Scientist: What is the target?

Colleague: A sugar kinase from Bacilli.

Scientist: And the site? The design is a 66-residue minibinder.
Target: MGKVVTLGEIMLRLSTEQGTRIDSSKRFAAHYGGGEANVAISLANYGHEAIFATKVPDNALGKAVKKHLQCYGVDTKQVLSGGPRLGTYYMETGSGERAASVIYDRAGSSFAEMDHLEWSLEELFQGIDIFHVSGITPALSKKWQKMTKQVIEAAKRAGCLISFDINYRGKLWTQQEASEVIHQLLPLVDICSAGKMDALYLLGIEKAPEAEEQPLIYYYIICQIKRDKTFHLRNSKKLLMVFGN
Starting binder: MSEASEKELAKDLALVLAQAFAERAEENGEPVNLGVMLMDDDGNVYQDSFTSDDLEEKIEAFFEEV

Here is the predicted structure of the unmutated complex.
Amino acid sequence: MGKVVTLGEIMLRLSTEQGTRIDSSKRFAAHYGGGEANVAISLANYGHEAIFATKVPDNALGKAVKKHLQCYGVDTKQVLSGGPRLGTYYMETGSGERAASVIYDRAGSSFAEMDHLEWSLEELFQGIDIFHVSGITPALSKKWQKMTKQVIEAAKRAGCLISFDINYRGKLWTQQEASEVIHQLLPLVDICSAGKMDALYLLGIEKAPEAEEQPLIYYYIICQIKRDKTFHLRNSKKLLMVFGN
Amino acid sequence: MSEASEKELAKDLALVLAQAFAERAEENGEPVNLGVMLMDDDGNVYQDSFTSDDLEEKIEAFFEEV
Repeated sequence: MGKVVTLGEIMLRLSTEQGTRIDSSKRFAAHYGGGEANVAISLANYGHEAIFATKVPDNALGKAVKKHLQCYGVDTKQVLSGGPRLGTYYMETGSGERAASVIYDRAGSSFAEMDHLEWSLEELFQGIDIFHVSGITPALSKKWQKMTKQVIEAAKRAGCLISFDINYRGKLWTQQEASEVIHQLLPLVDICSAGKMDALYLLGIEKAPEAEEQPLIYYYIICQIKRDKTFHLRNSKKLLMVFGN
Repeated sequence: MSEASEKELAKDLALVLAQAFAERAEENGEPVNLGVMLMDDDGNVYQDSFTSDDLEEKIEAFFEEV
């Protein structure tokens, strides 16, 4: 079984009852989620040792996040306590032809407000096989752009493979900002996942397979023997998973 | 830190990410196409593509061959 660290924000999701809109709902179901937290939970379910690194407020919501993660077998020793609040989002559940919708209230969270690394990076990456992070984290602030690179560099020095999910969010930053930051990170990345549009616009993968009778081509490299692989988006020899239609 | 442990973790990570996207695509009624490419130590390139219907089986088979 492998050992993985994922790092990112986990938020409170408040979901309406089925068929109910936010403006008429009297009850919300509370859940906790974040892309990297959910990856850690799923990998723990596969029997891997999963550690989730984040920061939550020192209050009942922060305690609830820790309970949630522990309930799914995720190690919480790297969940920091402090800062002003837990990020929140509201979900209107889908009903018939109406798709689900989301309203975010995540500004100024304990994780997003972090302005320097508060983990012992040596302790964080001790004995870890893979470090997983997404493009959401560097999109939160200029400081997180710098801190994300620092964390990835420390993981590489500790011998980790680096997994990066591009996960572009136009509400958080522009494609130009994302491209500049992501291209600085890619030389360090061993495993990359991206949606089709992210691959086209941010990675420069050409030949949209609108597919002039050609199957989708994705880059995917697994190190079975060596750790000195190089990631090439057009001429890449690293693992790339691109999802799309 | 064994090579076998890293390979298994990388496979399961690929499955987790692919299944999360497949669930979103099925909600929209569209299949997911996953492209996969591996290069071995000799420079040989292996690639394949999958749909959401058999994604788990295909990912596992791909990792067994490498």

Colleague: The binder's first helix lies against target Leu43, Tyr46, His48 and Ile130 and extends toward Phe243. Every structure and outcome here is a model's prediction, plausible but untested by experiment.

Scientist: The first trial combines p.Asp12His and p.Pro31Lys. Binder Asp12 touches target Tyr46 and hydrogen-bonds to His48; loop residue Pro31 grazes Gly244 and Asn245. Is the variant predicted to bind more weakly or more strongly?

Colleague: More strongly, the model predicts, so it becomes the parent, the best design so far. His12 keeps the same partners, and Lys31 brushes target Leu216. A ring may suit those aromatic neighbours, but neither replacement is isolated.

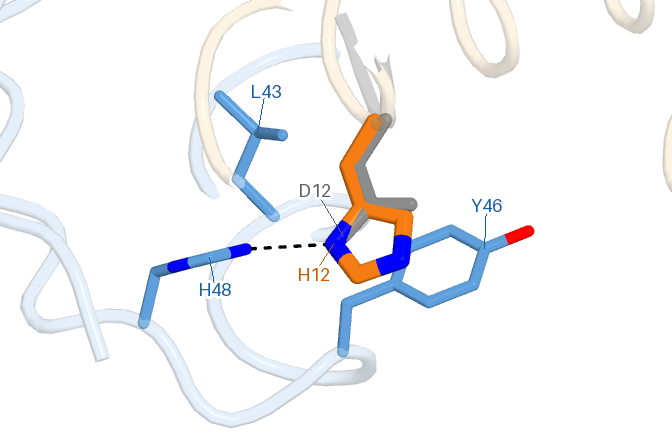
p.Asp12His beside target Leu43, Tyr46 and His48, with the old side chain gray, the new one orange and target residues blue. Dashes in these pictures mark polar contacts in a single prediction; a bond that most other predictions lack is treated as absent in the text.

Scientist: What would you expect from p.His12Glu with p.Asn33Ser? His12 meets target Tyr46 and His48, and loop residue Asn33 rests on Tyr218.

Colleague: Probably weaker binding, by prediction. The binder shifts: Glu12 loses Tyr46 and the His48 hydrogen bond, while Ser33 makes backbone bonds to target Ile217 and Tyr219. Either replacement could be responsible.

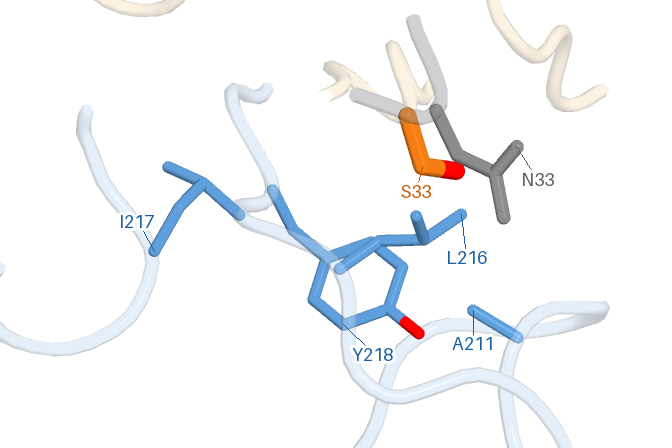
p.Asn33Ser near target Leu216, Ile217 and Tyr218.

Scientist: Would p.Phe21Gln be a step backward? In the parent, this helix residue has no steady target contact.

Colleague: No, a large predicted step forward, and this becomes the parent. Gln21 hydrogen-bonds to target Ser193 and touches Gly244. The binder resettles, bringing its Leu13 onto target Ile191 and its Leu17 onto Ser193 and Val242. An amide likely suits this polar spot better than a ring unable to make that bond.

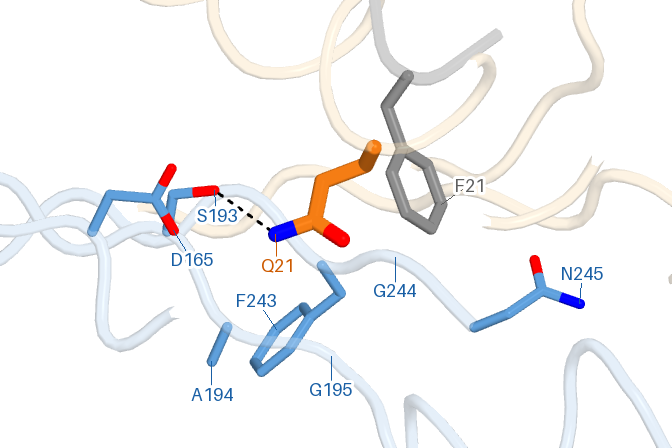
p.Phe21Gln near target Ser193, Phe243 and Gly244.

Scientist: Describe binding with p.Gly35Lys and p.Phe62Met. Gly35, in the first strand, pairs its backbone with target Phe243; Phe62, in the second helix, grazes Leu240.

Colleague: It is predicted to be far weaker than the parent's. Lys35 pairs with target Tyr219 and Ile221 instead, and Met62 has no steady partner. Disrupted strand pairing may be the cause.

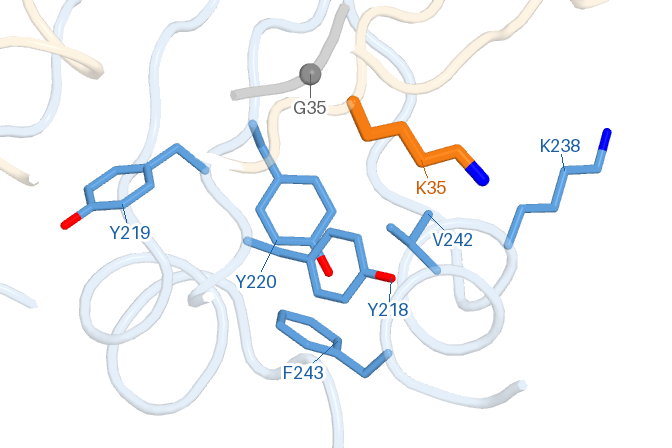
p.Gly35Lys near target Tyr219, Tyr220 and Phe243.

Scientist: Do p.Val32His and p.Phe62Val improve predicted binding? Loop residue Val32 only brushes target Asn245, as Phe62 does Leu240.

Colleague: No, predicted binding is worse. His32 lies against target Tyr219, and Val62 has no steady contact. The binder moves, losing target Ile191 and Val242, which may outweigh the new contact.

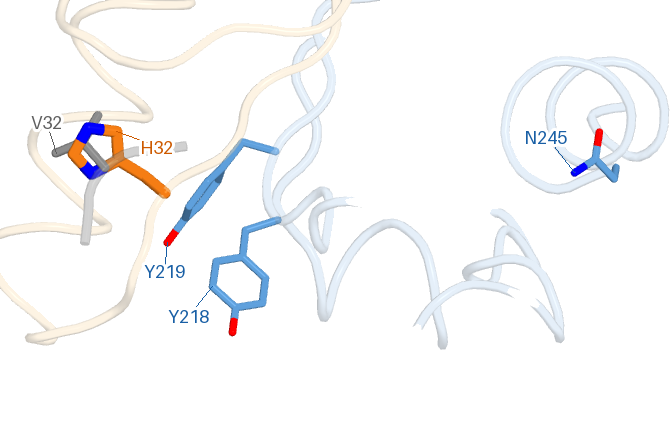
p.Val32His near target Tyr218, Tyr219 and Asn245.

Scientist: Characterise p.Gly35Lys alone, again at the backbone pairing with target Phe243.

Colleague: Very unfavourable in the model. Lys35 only skims target residues 241 to 243, that pairing disappears, and so does binder Met39's backbone bond to target Leu239. The strands probably lack room for a side chain here.

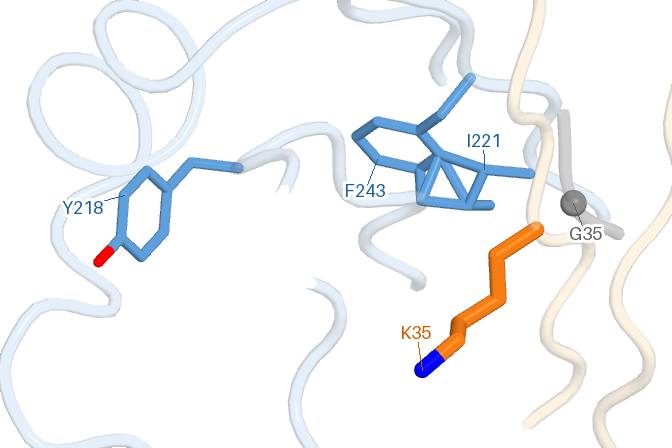
p.Gly35Lys near target Tyr218, Ile221 and Phe243.

Scientist: Is a variant with p.Met1Leu and p.Phe50Ala expected to bind more weakly or more strongly? Binder Met1 touches target Gly2 and Asp129; Phe50, in the second strand, has no steady target contact.

Colleague: Much more weakly, the model predicts. The binder shifts, and neither new residue holds the target. Phe50 might support the binder's own fold, though the contacts cannot show that.

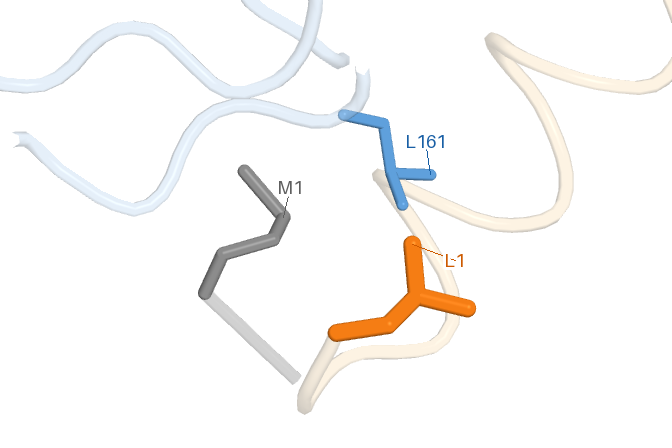
p.Met1Leu near target Leu161, with the old binder laid onto the new pose.

Scientist: What should p.Asn33Thr with p.Met39Asn do? Asn33 touches target Gln214 and hydrogen-bonds with Tyr218 and Asn245 through backbone atoms. Strand residue Met39 rests on Lys226 and pairs with Leu239.

Colleague: They are expected to weaken binding greatly. Thr33 turns to target Leu216 and Gly244, and Asn39 to Ile222 and Gln224. Losing the original bonds at both ends of the strand plausibly loosens it.

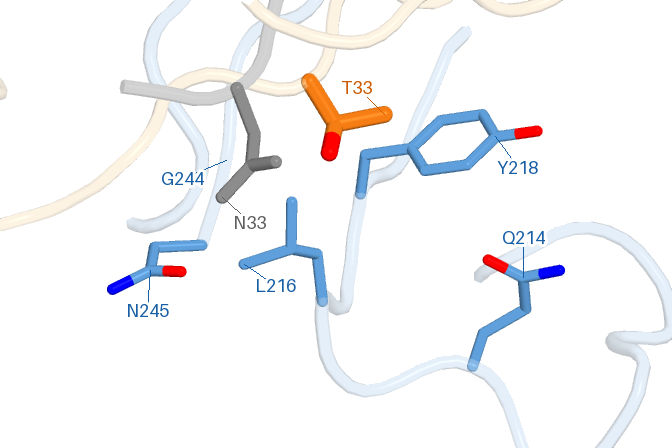
p.Asn33Thr near target Gln214, Leu216, Tyr218, Gly244 and Asn245.

Scientist: Would p.Arg24Tyr with p.Phe62Val be a step backward? Helix residue Arg24 forms a salt bridge with target Asp165, touches Asn167 and sits near the like-charged Arg169. Phe62 grazes Leu240.

Colleague: Yes, predicted binding worsens sharply. Tyr24 merely brushes Arg169, and Val62 has no steady partner. Tyrosine cannot replace the salt bridge, a likely cost, although the other replacement may contribute.

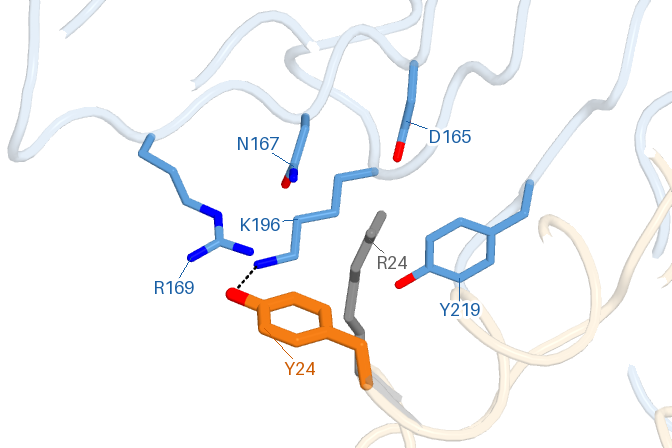
p.Arg24Tyr near target Asp165, Asn167 and Arg169.

Scientist: Describe binding with p.Met1Leu alone, where methionine touches target Gly2 and Asp129.

Colleague: It is predicted to bind about as the parent does, and the parent stays. Leu1 keeps only Asp129. This terminus seems tolerant, so the earlier loss points to p.Phe50Ala or the combination.

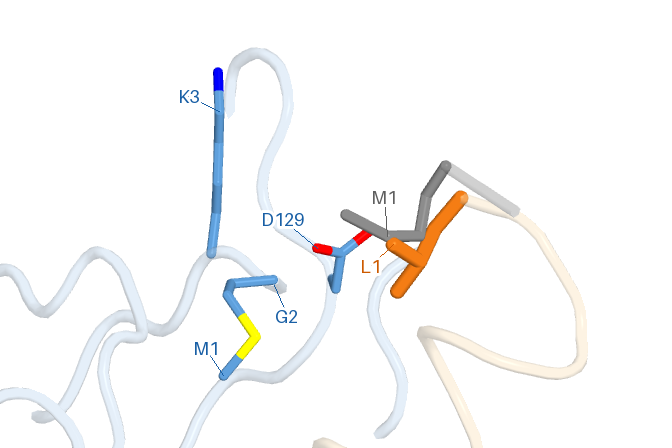
p.Met1Leu near target Gly2 and Asp129.

Scientist: Do p.Glu8Gln and p.His12Glu improve modelled binding? Helix residue Glu8 grazes target His48, while His12 bonds to it and touches Tyr46.

Colleague: No, predicted binding stays about the same, and neither is kept. Gln8 has no steady contact, but Glu12 retains Tyr46 and the His48 bond. Histidine therefore seems dispensable, at least in this pairing.

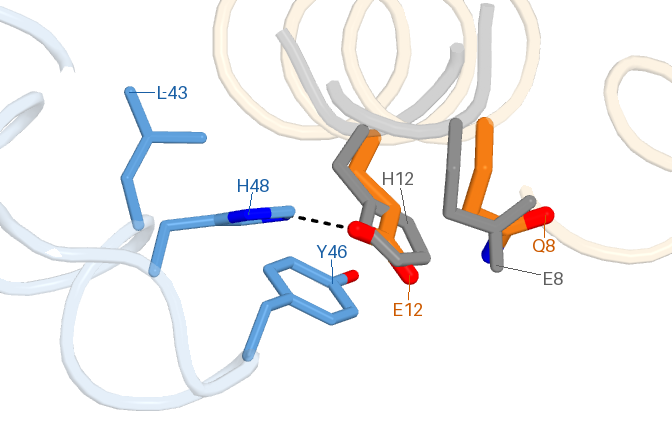
p.His12Glu and p.Glu8Gln near target Leu43, Tyr46 and His48.

Scientist: Characterise p.Asn33Leu. Asn33 engages target Gln214, Tyr218 and Asn245.

Colleague: Strongly unfavourable, by prediction. Leu33 leans on Tyr218 without the hydrogen bonds, the binder moves, and its Met37 unpairs from target Met241. Asparagine may favor a loop shape that lines up the strand.

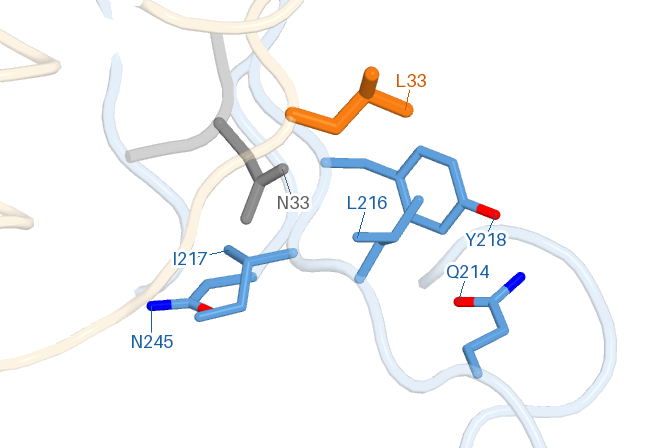
p.Asn33Leu near target Gln214, Tyr218 and Asn245.

Scientist: Is a variant with p.His12Asp and p.Arg24Glu predicted to bind more weakly or more strongly? His12 meets target Tyr46 and His48; Arg24 bridges to Asp165.

Colleague: Far more weakly, by prediction. Asp12 keeps its partners, whereas Glu24 only grazes target Arg169. Swapping the bridge for a negative charge that Asp165 would repel is the likelier cause, though it is not isolated.

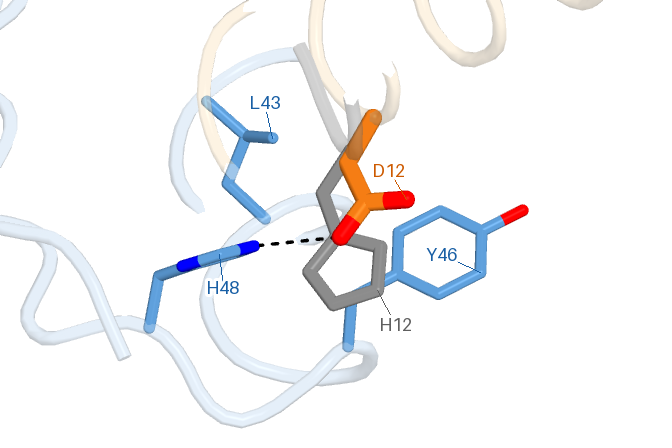
p.His12Asp near target Leu43, Tyr46 and His48.

Scientist: What would you expect from p.Gly35Phe, at the pairing with target Phe243?

Colleague: A steep drop in predicted binding. Phe35 touches target Glu210 and Tyr220 and pairs with Val242 instead, while binder Gln21 leaves Gly244. Its bulk seems to displace the strand.

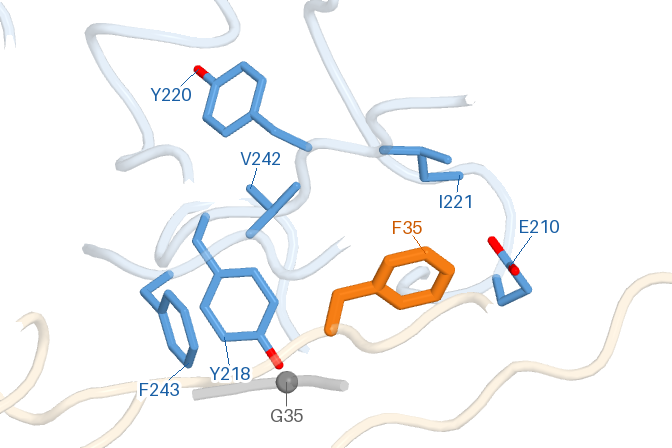
p.Gly35Phe near target Glu210, Tyr220, Val242 and Phe243.

Scientist: Would p.Leu9Arg with p.Val45Met be a step backward? Helix residue Leu9 nestles among target Gly2, Val4, Leu43, His48 and Ile130. Val45, in the second strand, touches Ile222 and Lys226.

Colleague: Yes, a large one in the model. Arg9 gains a salt bridge to target Asp129 but leaves Val4, Leu43 and Ile130, and Met45 moves to Ile205. The bridge probably cannot repay the lost hydrophobic burial.

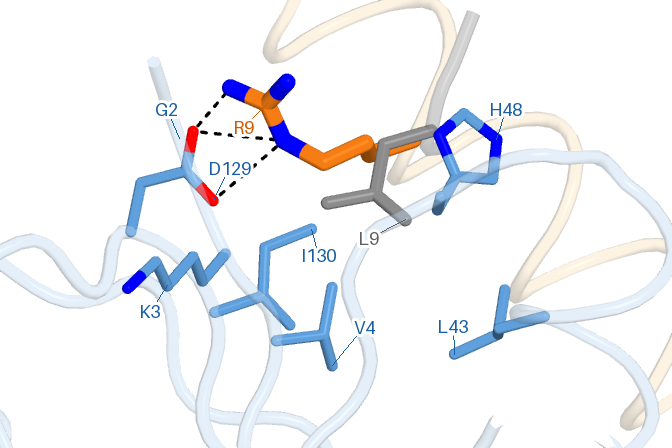
p.Leu9Arg near target Val4, Leu43, Asp129 and Ile130.

Scientist: Describe binding with p.Gln47Thr and p.Phe50Ala. In the second strand, Gln47 rests on target Tyr219 and Phe50 has no steady partner.

Colleague: It is predicted to be much weaker. Neither new residue holds the target, and the first helix loses Ile191 and Val242. This again fits a structural role for Phe50, without proving it.

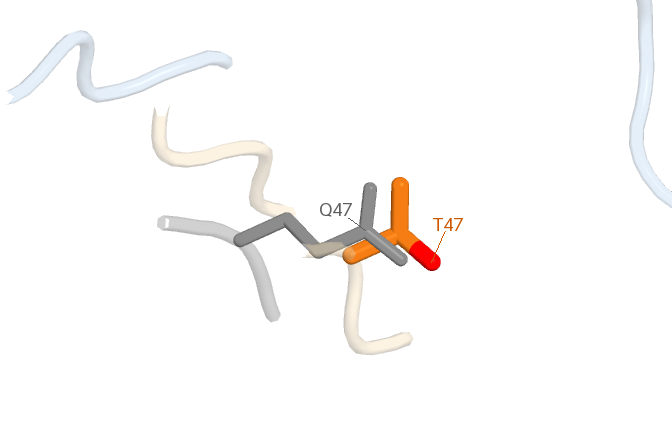
p.Gln47Thr with the old binder laid onto the new pose, and no target residue close enough to draw.

Scientist: Do p.His12Gln and p.Gly35Glu improve computed binding? His12 meets target Tyr46 and His48, and Gly35 pairs with Phe243.

Colleague: No, predicted binding is far worse. Gln12 keeps its partners. Glu35 forms a salt bridge with target Lys207, but its backbone switches to Tyr219 and Ile221. As with lysine and phenylalanine, a side chain here seems to upset the pairing.

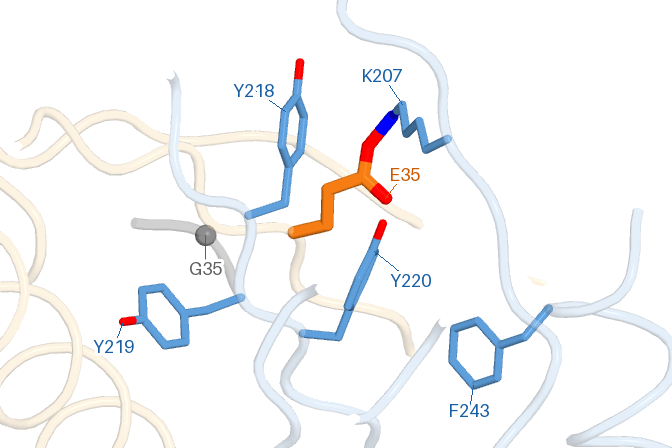
p.Gly35Glu near target Lys207, Tyr219, Tyr220 and Phe243.

Scientist: Which design is best overall?

Colleague: The one carrying p.Asp12His, p.Phe21Gln and p.Pro31Lys, predicted to bind far better than the start, with a confidently modelled interface.
Final binder: MSEASEKELAKHLALVLAQAQAERAEENGEKVNLGVMLMDDDGNVYQDSFTSDDLEEKIEAFFEEV

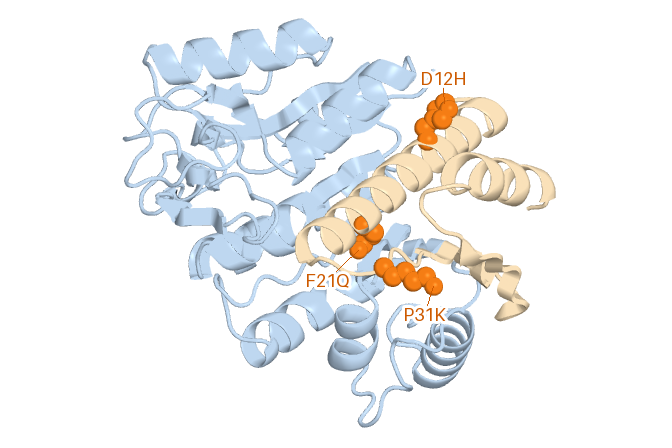
The final complex, with the target pale blue, the binder pale orange and the changed side chains as orange spheres.

Scientist: What does this target want from a binder?

Colleague: The predictions favor a hydrophobic helix face, with binder Leu9, Leu13, Val16 and Leu17 covering the surface from target Leu43 and Ile130 to Val242. Polar partners flank it: a hydrogen-bonding residue at 12 for target His48, glutamine at 21 for Ser193 and arginine at 24 for Asp165.

They also favor a strand whose Gly35, Met37 and Met39 pair with target Phe243, Met241 and Leu239, with Asn33 leading into it. They disfavor large side chains at 35 and leucine at 33. Less certainly, since the replacements come in pairs, they argue against charge at 9, losing the positive charge at 24, and trimming Phe50 or Phe62.